# A two-helix minibinder for DNA protection during starvation protein 2

A tryptophan stands out on the helical surface of DNA protection during starvation protein 2, in a site otherwise rich in aspartate and glutamate. The binder that faces it has 64 residues, arranged as two helices joined by a loop.

Target sequence: MATTTATAKKSTAPAAPRNKRRPARGGVGAELTKEQNAEQGFQASESLSANLQRVLVDLIELSLQGKQAHWNVVGTNFRDTHLQLDEIIEAAREFADTVAERMRALHALPDGRSDVVAETTTLPEIPQGEIATSEVVDLMTERLDDVATTCRDVHDDVDEEDPTSADILHTILERVEQLSWMVSAENRTPRR

Starting binder: NEARRERLERSLRRFKQMEYNAEMAIAQMEHNGASEKHLERAKDYRDWVRSLIEKTEKKLKELQ

Backbone model:
Amino acid sequence: MATTTATAKKSTAPAAPRNKRRPARGGVGAELTKEQNAEQGFQASESLSANLQRVLVDLIELSLQGKQAHWNVVGTNFRDTHLQLDEIIEAAREFADTVAERMRALHALPDGRSDVVAETTTLPEIPQGEIATSEVVDLMTERLDDVATTCRDVHDDVDEEDPTSADILHTILERVEQLSWMVSAENRTPRR
Amino acid sequence: NEARRERLERSLRRFKQMEYNAEMAIAQMEHNGASEKHLERAKDYRDWVRSLIEKTEKKLKELQ
């Protein structure tokens, strides 16, 4: 009597394609009023969608710049710097997923295409080429601060419309600030 | 109002924990001689968290 351990996963099997028709909509006045939102359920306004999109693109860019620095850092202590960059990259990717999933739950459309990210991020460009360890610390601390600034800038409007999204911003802010404090300690001038 | 009060009380506890964590980081930075730039940024974050605490306390008083 052998019983395969069954972890009941899943399920659903939508092998069949759904008949989905969604007209392309452009044009003026695609915004919904608050009253129309209540009638259609938990649908994000254009403002909430735009605010979450701002956070999303900065998180995607943070992960890309973290990788760029990770590949190109040189100097003493580069192993510790790699570990710190891995933490930043992992957090940025996890938070980008969390924000994008919340946008989908609110019927907004996350847009992480590379040209959109490059055009709309608030993060400054990262230098190309080799980057000294101390310069990586300064660059990444600044970019973490830029992400935190975006989260604070959109926070009150997001909180007014969707407190659950605001809680996501609180979680991002806590982690981003912790990472910034930890990374900045690497450039501390020794007391003597 | 009871559900809203409970949410606000949870948020207030969370924000107070965030403020405490920021104060500990600031104290550690002061002890370790962190740069003025990094210290100012940590204090700006703490002050922002304090504003969330004040707003949440105000909302709780309005539910009384």
């Amino acid at each position: 009597m052998a019983t395969t351990t069954a972890t009941a996963k899943k399920s659903t099997a939508p092998a069949a394609p759904r008949n989905k028709r969604r007209p392309a909509r452009g044009g003026v006045g695609a915004e919904l009023t608050k009253e129309q939102n209540a009638e259609q359920g938990f649908q994000a306004s254009e403002s909430l969608s735009a605010n979450l999109q701002r956070v999303l693109v900065d998180l995607i860019e943070l992960s890309l710049q973290g990788k760029q620095a990770h590949w190109n850092v040189v100097g003493t202590n580069f192993r510790d710097t790699h570990l710190q960059l891995d933490e930043i990259i992992e957090a940025a990717r996890e938070f980008a997923d969390t924000v994008a999933e919340r946008m989908r739950a609110l019927h907004a459309l996350p847009d992480g295409r590379s040209d959109v990210v490059a055009e709309t991020t608030t993060l400054p460009e990262i230098p190309q080429g080799e980057i000294a360890t101390s310069e990586v610390v300064d660059l990444m601390t600044e970019r973490l601060d830029d992400v935190a600034t975006t989260c604070r800038d959109v926070h009150d409007d997001v909180d007014e419309e969707d407190p659950t999204s605001a809680d996501i911003l609180h979680t991002i802010l806590e982690r981003v600030e912790q990472l910034s404090w930890m990374v900045s300690a690497e450039n501390r001038t020794p007391r003597r | 109002n009871e559900a809203r009060r409970e949410r606000l009380e949870r948020s207030l506890r969370r924000f107070k924990q965030m403020e405490y964590n920021a104060e500990m980081a600031i104290a550690q930075m002061e002890h370790n001689g962190a740069s003025e730039k990094h210290l100012e940024r940590a204090k700006d974050y703490r002050d922002w968290v304090r504003s969330l605490i004040e707003k949440t306390e105000k909302k709780l008083k309005e539910l009384q």

All structures and binding effects here are computed, and only experiments could confirm them.

The binder's first helix lays Arg14, Phe15 and Met18 along the target's His170, Thr171 and Glu174, and sets Ala25 and Met29 against its Trp181. From the second helix, Arg41, Tyr45 and Trp48 cover the middle of the site, while Lys55 and Lys59 pair with target aspartates. Each round alters the parent sequence, meaning the best design so far, and is compared with it.

## Round 1: G33I

G33I: predicted binding holds steady versus the parent sequence. The binder's loop glycine only grazes the target's Arg188 and Arg191, and isoleucine finds no lasting contact. The added hydrophobic bulk apparently has nothing to rest against, and the change is not kept.

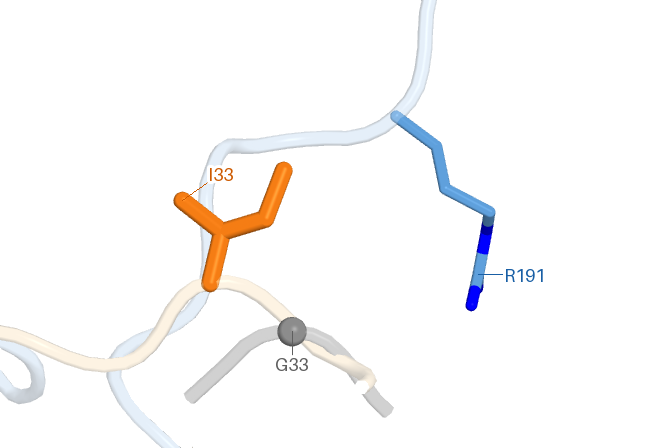
G33I near target Arg191, with the old side chain in gray, the new one in orange and target residues in blue. Throughout, dashed lines are the polar contacts of just the one model drawn; some don't hold up in repeat predictions, and the text doesn't count them.

## Round 2: M29D

The expectation is that M29D weakens binding. Methionine, late in the first helix, lies against the target's Trp181. Aspartate hardly reaches the ring, although binder Gln28 now meets it. A short, charged side chain probably suits this aromatic patch poorly, and Met29 stays.

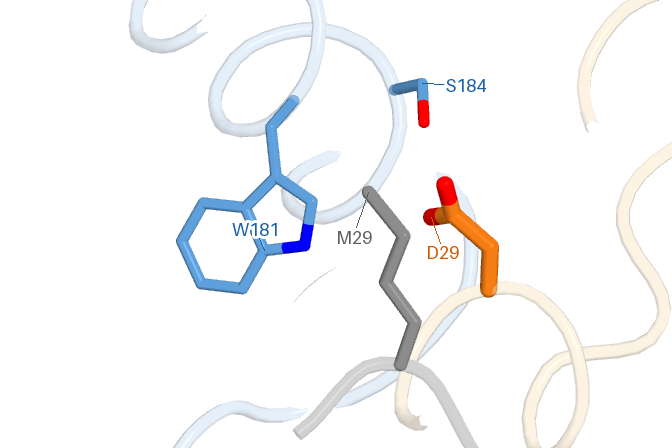
M29D with target Trp181 and Ser184.

## Round 3: Y45A

For this binder, Y45A is predicted to hinder binding severely. The tyrosine extends from the second helix to the target's Glu177 and Trp181, whereas alanine just brushes Arg152 and Glu177. Removing the ring likely leaves a gap in the middle of the interface, so the parent sequence stands.

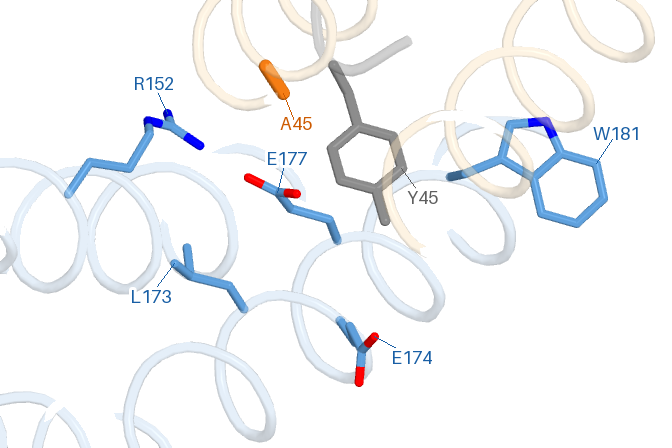
Y45A with target Arg152, Leu173, Glu177 and Trp181.

## Round 4: R41Y, Y45S and L52F

R41Y, Y45S and L52F: modelled binding deteriorates sharply. All lie in the second helix. Tyr41 gives up arginine's salt bridges to the target's Asp145 and Glu177, but still touches Asp145 and hydrogen-bonds to Asp146. Ser45 hydrogen-bonds to target Glu177 without reaching Trp181, and Phe52 presses on target His155 and His170, which leucine only skimmed.

The binder shifts on the surface. Losing Tyr45 is a plausible cause, though the changes cannot be separated, and none is kept.

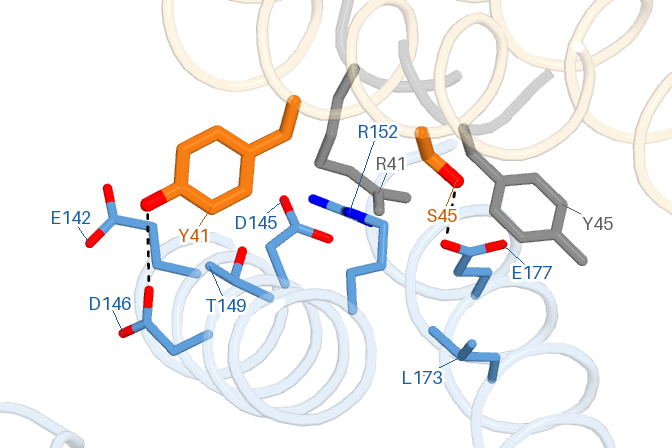
R41Y and Y45S with target Asp145, Asp146, Arg152 and Glu177.

## Round 5: R14N, M18F and Y45E

Together, R14N, M18F and Y45E are expected to weaken binding. In the first helix, Asn14 loses arginine's salt bridge to the target's Glu174 and turns to Asp167 and the backbone of Pro163. Phe18 extends methionine's contact with target Glu174 to His170 and Leu173. Glu45 trades the tyrosine's packing for a salt bridge to target Arg152.

The binder slides, and its Lys55 parts from target Asp156. The new contacts seem not to repay those lost, and the set is dropped.

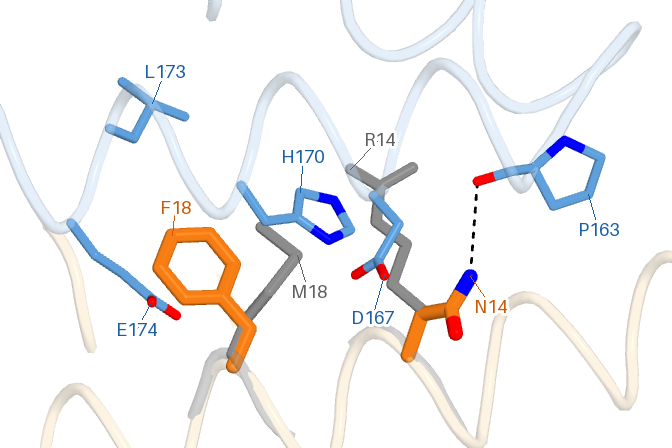
R14N and M18F with target Pro163, Asp167, His170, Leu173 and Glu174, the old binder superimposed on the new pose.

## Round 6: H31N

For this binder, H31N is neutral for predicted binding. The histidine, near the end of the first helix, makes only glancing contact with the target's Arg191, and asparagine has no regular partner. Little seems to be at stake here, and His31 remains.

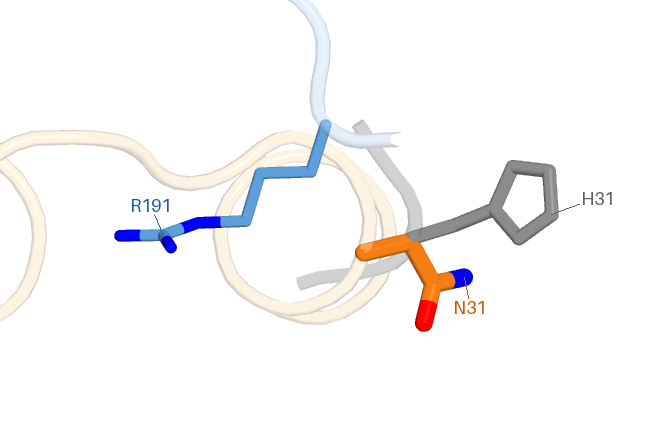
H31N near target Arg191.

## Round 7: R14Q, M18Y and W48K

R14Q, M18Y and W48K: computed binding falls steeply. The old side chains at 14 and 18 meet the target's Glu174, while Trp48 lies against its Arg152, His155 and Leu173. The variant docks in a different way, with Gln14 faintly touching target Leu109, Tyr18 against Ala50 and Gln53, and Lys48 hydrogen-bonded to the Thr121 backbone. Altering both helices may remove too much of the original fit, and the variant is discarded.

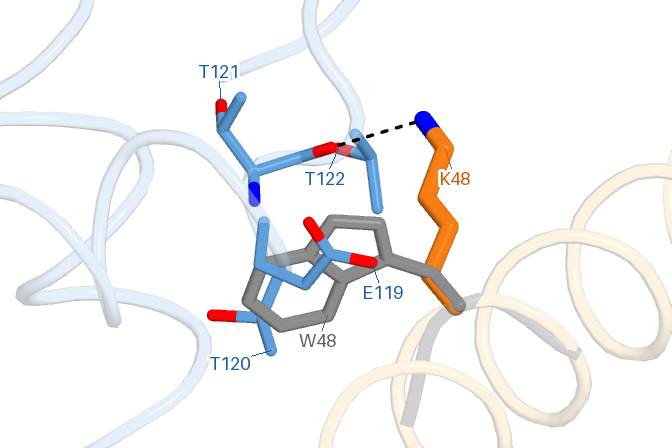
W48K with target Glu119, Thr120, Thr121 and Thr122, the old binder superimposed on the new pose.

## Round 8: A42D

The prediction is that A42D greatly weakens binding. This alanine of the second helix sits just within reach of the target's Trp181. Aspartate brings a negative charge close to target Glu177, and repulsion is the likely penalty. A position with almost no contact can still be sensitive to charge, and Ala42 is retained.

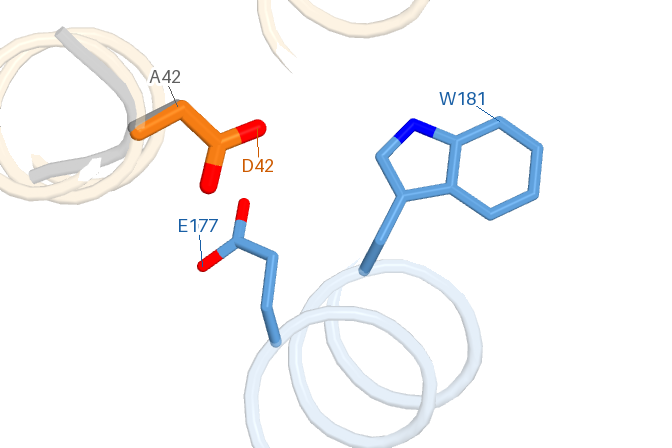
A42D with target Glu177 and Trp181.

## Round 9: R41L

For this binder, R41L makes little difference to modelled binding. Arginine forms salt bridges with the target's Asp145 and Glu177 and a hydrogen bond with Ser180; leucine keeps only the packing against Asp145. Salt bridges must pay for the water they displace, so these may be worth less than they appear. The parent sequence continues unchanged.

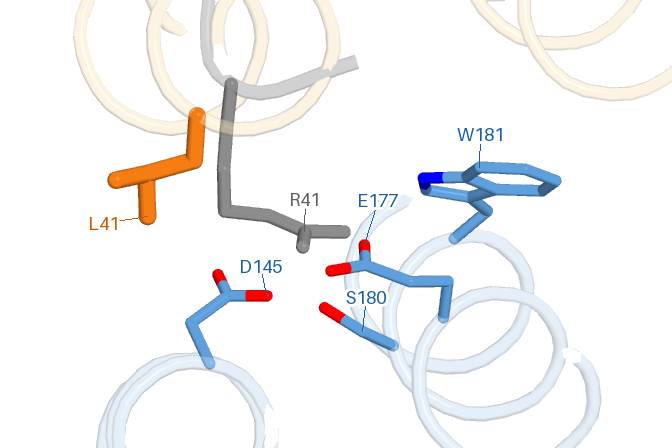
R41L with target Asp145, Glu177, Ser180 and Trp181.

## Round 10: R14F, Y45K and K59R

R14F, Y45K and K59R: predicted binding deteriorates drastically. They replace the binder's partners for target Glu174, Trp181 and Asp159, respectively. No reliable placement of the binder emerges, so new contacts cannot explain the result. The set is not adopted.

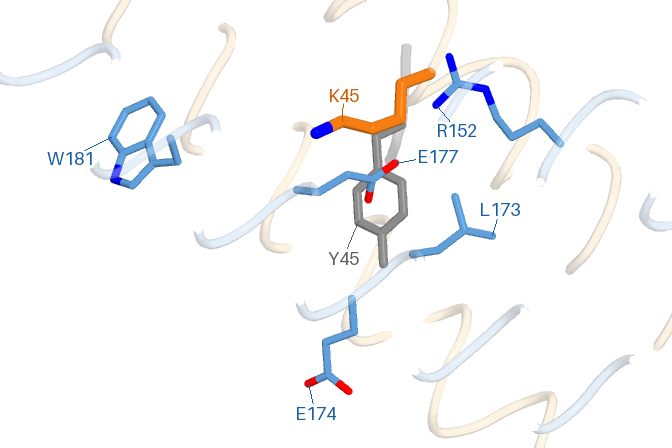
Y45K with target Arg152, Leu173, Glu177 and Trp181.

## Round 11: H31E, N32Q and Y45A

H31E, N32Q and Y45A are expected to weaken binding. At the end of the first helix, Glu31 loses histidine's faint contact with the target's Arg191, while the longer Gln32 leans on and hydrogen-bonds to target Arg188. Ala45 again falls short of target Trp181. The loss is milder than with Y45A alone, perhaps owing to Gln32, but none of the changes is kept.

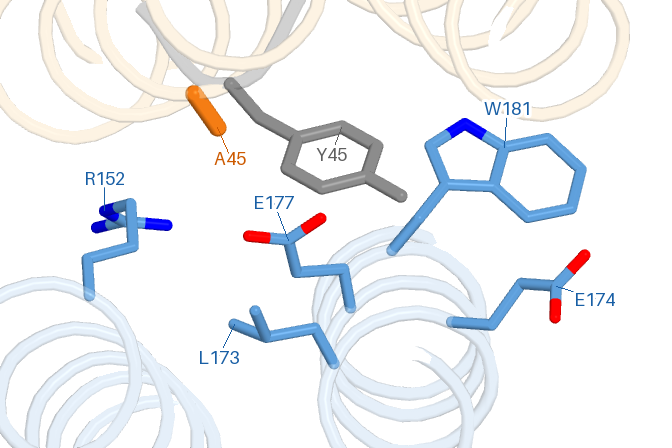
Y45A with target Arg152, Leu173, Glu177 and Trp181.

## Round 12: R14H, H38Y and Y45S

For this binder, R14H, H38Y and Y45S are together neutral for computed binding. His14 stays against the target's His170 and replaces the salt bridge to Glu174 with a hydrogen bond. Early in the second helix, Tyr38 keeps histidine's contact with target Ser184, adds Thr141 and hydrogen-bonds to Asp138. Ser45 hydrogen-bonds to target Glu177.

Losing Tyr45 can apparently be offset, possibly by the broader reach of Tyr38, although that change is not tested alone. With no net gain, the parent sequence remains.

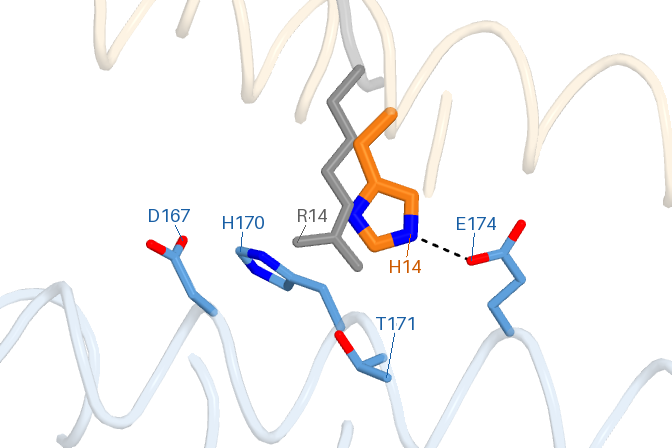
R14H with target Asp167, His170, Thr171 and Glu174.

## Round 13: W48Q

W48Q: predicted binding drops sharply. The tryptophan's broad ring spans the target's Arg152, His155 and Leu173, a surface that a slender, polar glutamine is unlikely to cover. The variant has no dependable docked structure, which suggests that Trp48 helps seat the second helix. The tryptophan stays.

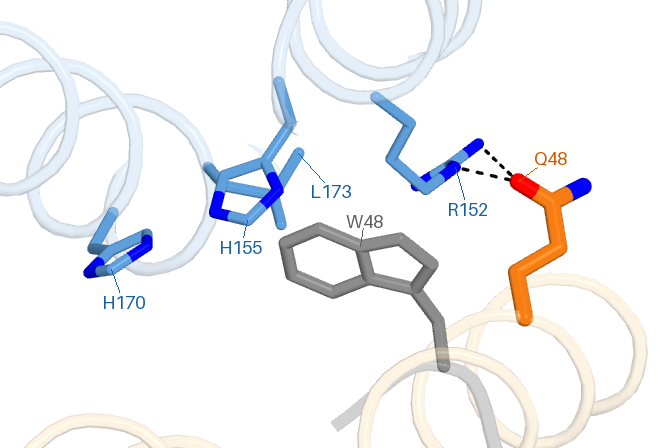
W48Q with target Arg152, His155, His170 and Leu173.

## Round 14: Q17R

The expectation is that Q17R strengthens binding. Glutamine at this first-helix position has no consistent contact with the target. Arginine, longer and positively charged, forms a salt bridge with the target's Glu174. The gain probably comes from adding a charge pair without surrendering an existing contact. This variant becomes the parent sequence.

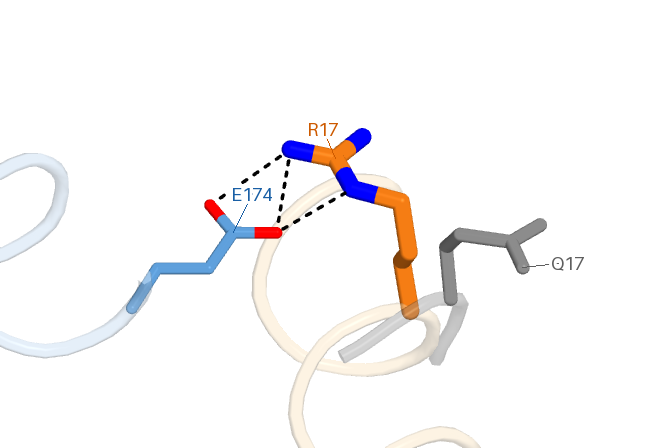
Q17R with target Glu174.

## Round 15: S11N, M29F and Y45A

For this binder, S11N, M29F and Y45A are predicted to hinder binding. In the first helix, Asn11 hydrogen-bonds to the target's Asp167, which serine scarcely reached, and Phe29 extends methionine's contact with Trp181 to Ser184. Ala45, however, forfeits the tyrosine's packing, and binder Arg41 loses its salt bridge to target Glu177. The central losses likely outweigh the outer gains, and the parent sequence keeps only Q17R.

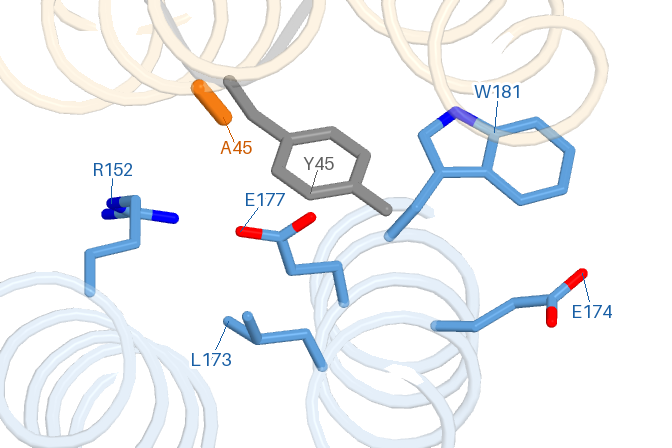
Y45A with target Arg152, Leu173, Glu177 and Trp181.

## Round 16: A22F

A22F: modelled binding deteriorates severely. In the parent sequence, this first-helix alanine fits against the target's Trp181. Phenylalanine loses that contact and lies against target Glu177 instead. The space probably suits a small side chain, with a ring disturbing the close fit, so Ala22 is kept.

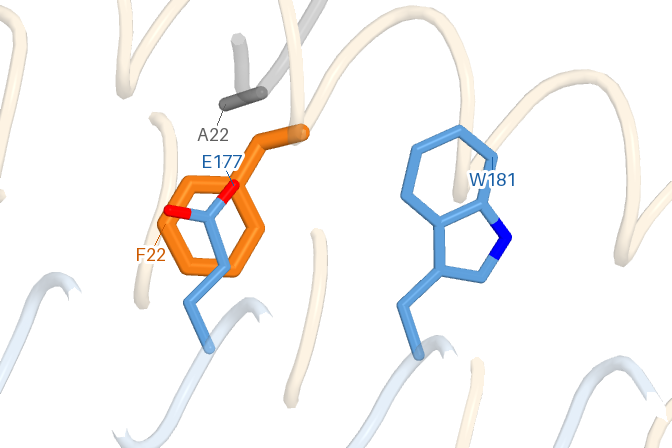
A22F with target Glu177 and Trp181.

## Round 17: S11N, S35P and R41Y

S11N, S35P and R41Y are expected to strengthen binding. Asn11 again hydrogen-bonds to the target's Asp167. In the loop, Pro35 rests against target Arg188, where serine had no stable contact. Tyr41 exchanges arginine's salt bridges for packing against target Asp145 and Glu177, with hydrogen bonds to the former's backbone and the latter's side chain. It also removes a positive charge near target Arg152, which now pairs with binder Asp44.

Binder Arg7 gains a salt bridge to target Asp167, while Met29 leaves Trp181, suggesting that this methionine contact is dispensable. No single change can be credited, and all three enter the parent sequence.

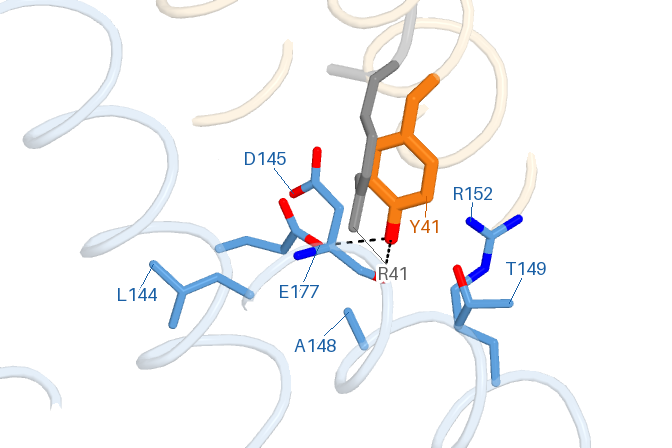
R41Y with target Asp145, Ala148, Arg152 and Glu177.

## Round 18: Y45S

For this binder, Y45S is predicted to hinder binding greatly. The tyrosine now touches the target's Arg152, Glu177 and Trp181. With serine, the binder takes up a different position, and residue 45 hydrogen-bonds to target Arg102. Without the accompanying changes of round 12, serine seems unable to stand in for the ring, and the change is dropped.

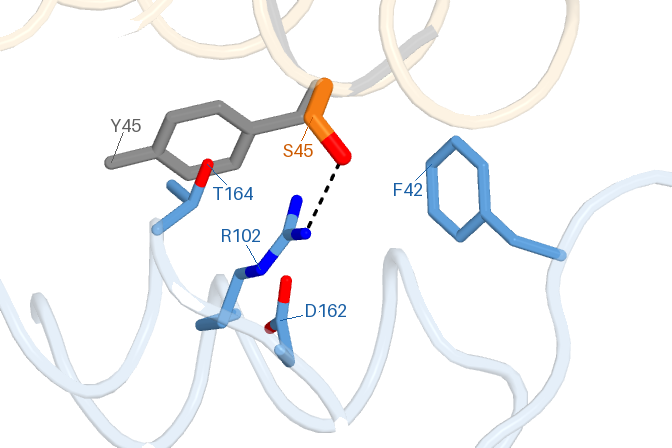
Y45S with target Phe42, Arg102, Asp162 and Thr164, the old binder superimposed on the new pose.

## What the target wants from a binder

The best design is that of round 17, carrying S11N, Q17R, S35P and R41Y. Its interface is modelled with confidence, and its predicted binding is far better than at the start.

Final binder: NEARRERLERNLRRFKRMEYNAEMAIAQMEHNGAPEKHLEYAKDYRDWVRSLIEKTEKKLKELQ

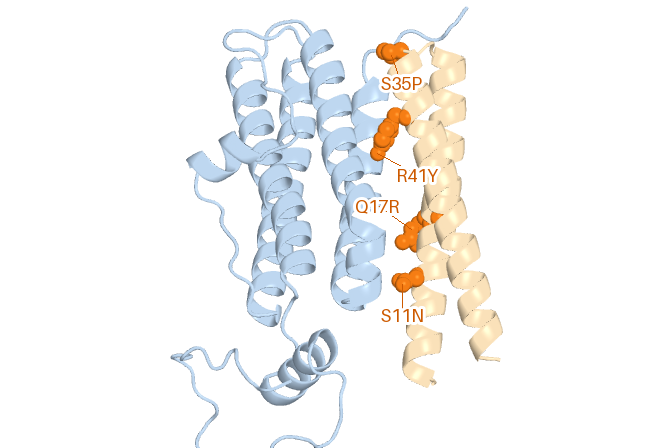
The final complex, with the target in pale blue, the binder in pale orange and the side chains that differ from the start as orange spheres.

The predictions favor an aromatic center on the binder's second helix: Trp48 against the target's Arg152, His155 and Leu173, and Tyr45 against its Arg152, Glu177 and Trp181. Binder position 41 is more flexible, accepting arginine or leucine, and holding tyrosine in the best design. Beside target Trp181, a small alanine is preferred at binder position 22.

Around this center, the models favor positive charges and hydrogen-bond donors facing the target's acids. Binder Arg17 joins Arg14 at Glu174, Arg7 and Asn11 meet Asp167, and Lys55 and Lys59 pair with Asp156 and Asp159. Of these, only Arg17 has its predicted benefit shown in isolation. Pro35 adds a loop contact with target Arg188, while the changes at binder positions 31 and 33 offer little.

The predictions argue against aspartate at binder positions 29 and 42, a bulky ring at 22, replacing Trp48, and giving up Tyr45 without compensation elsewhere.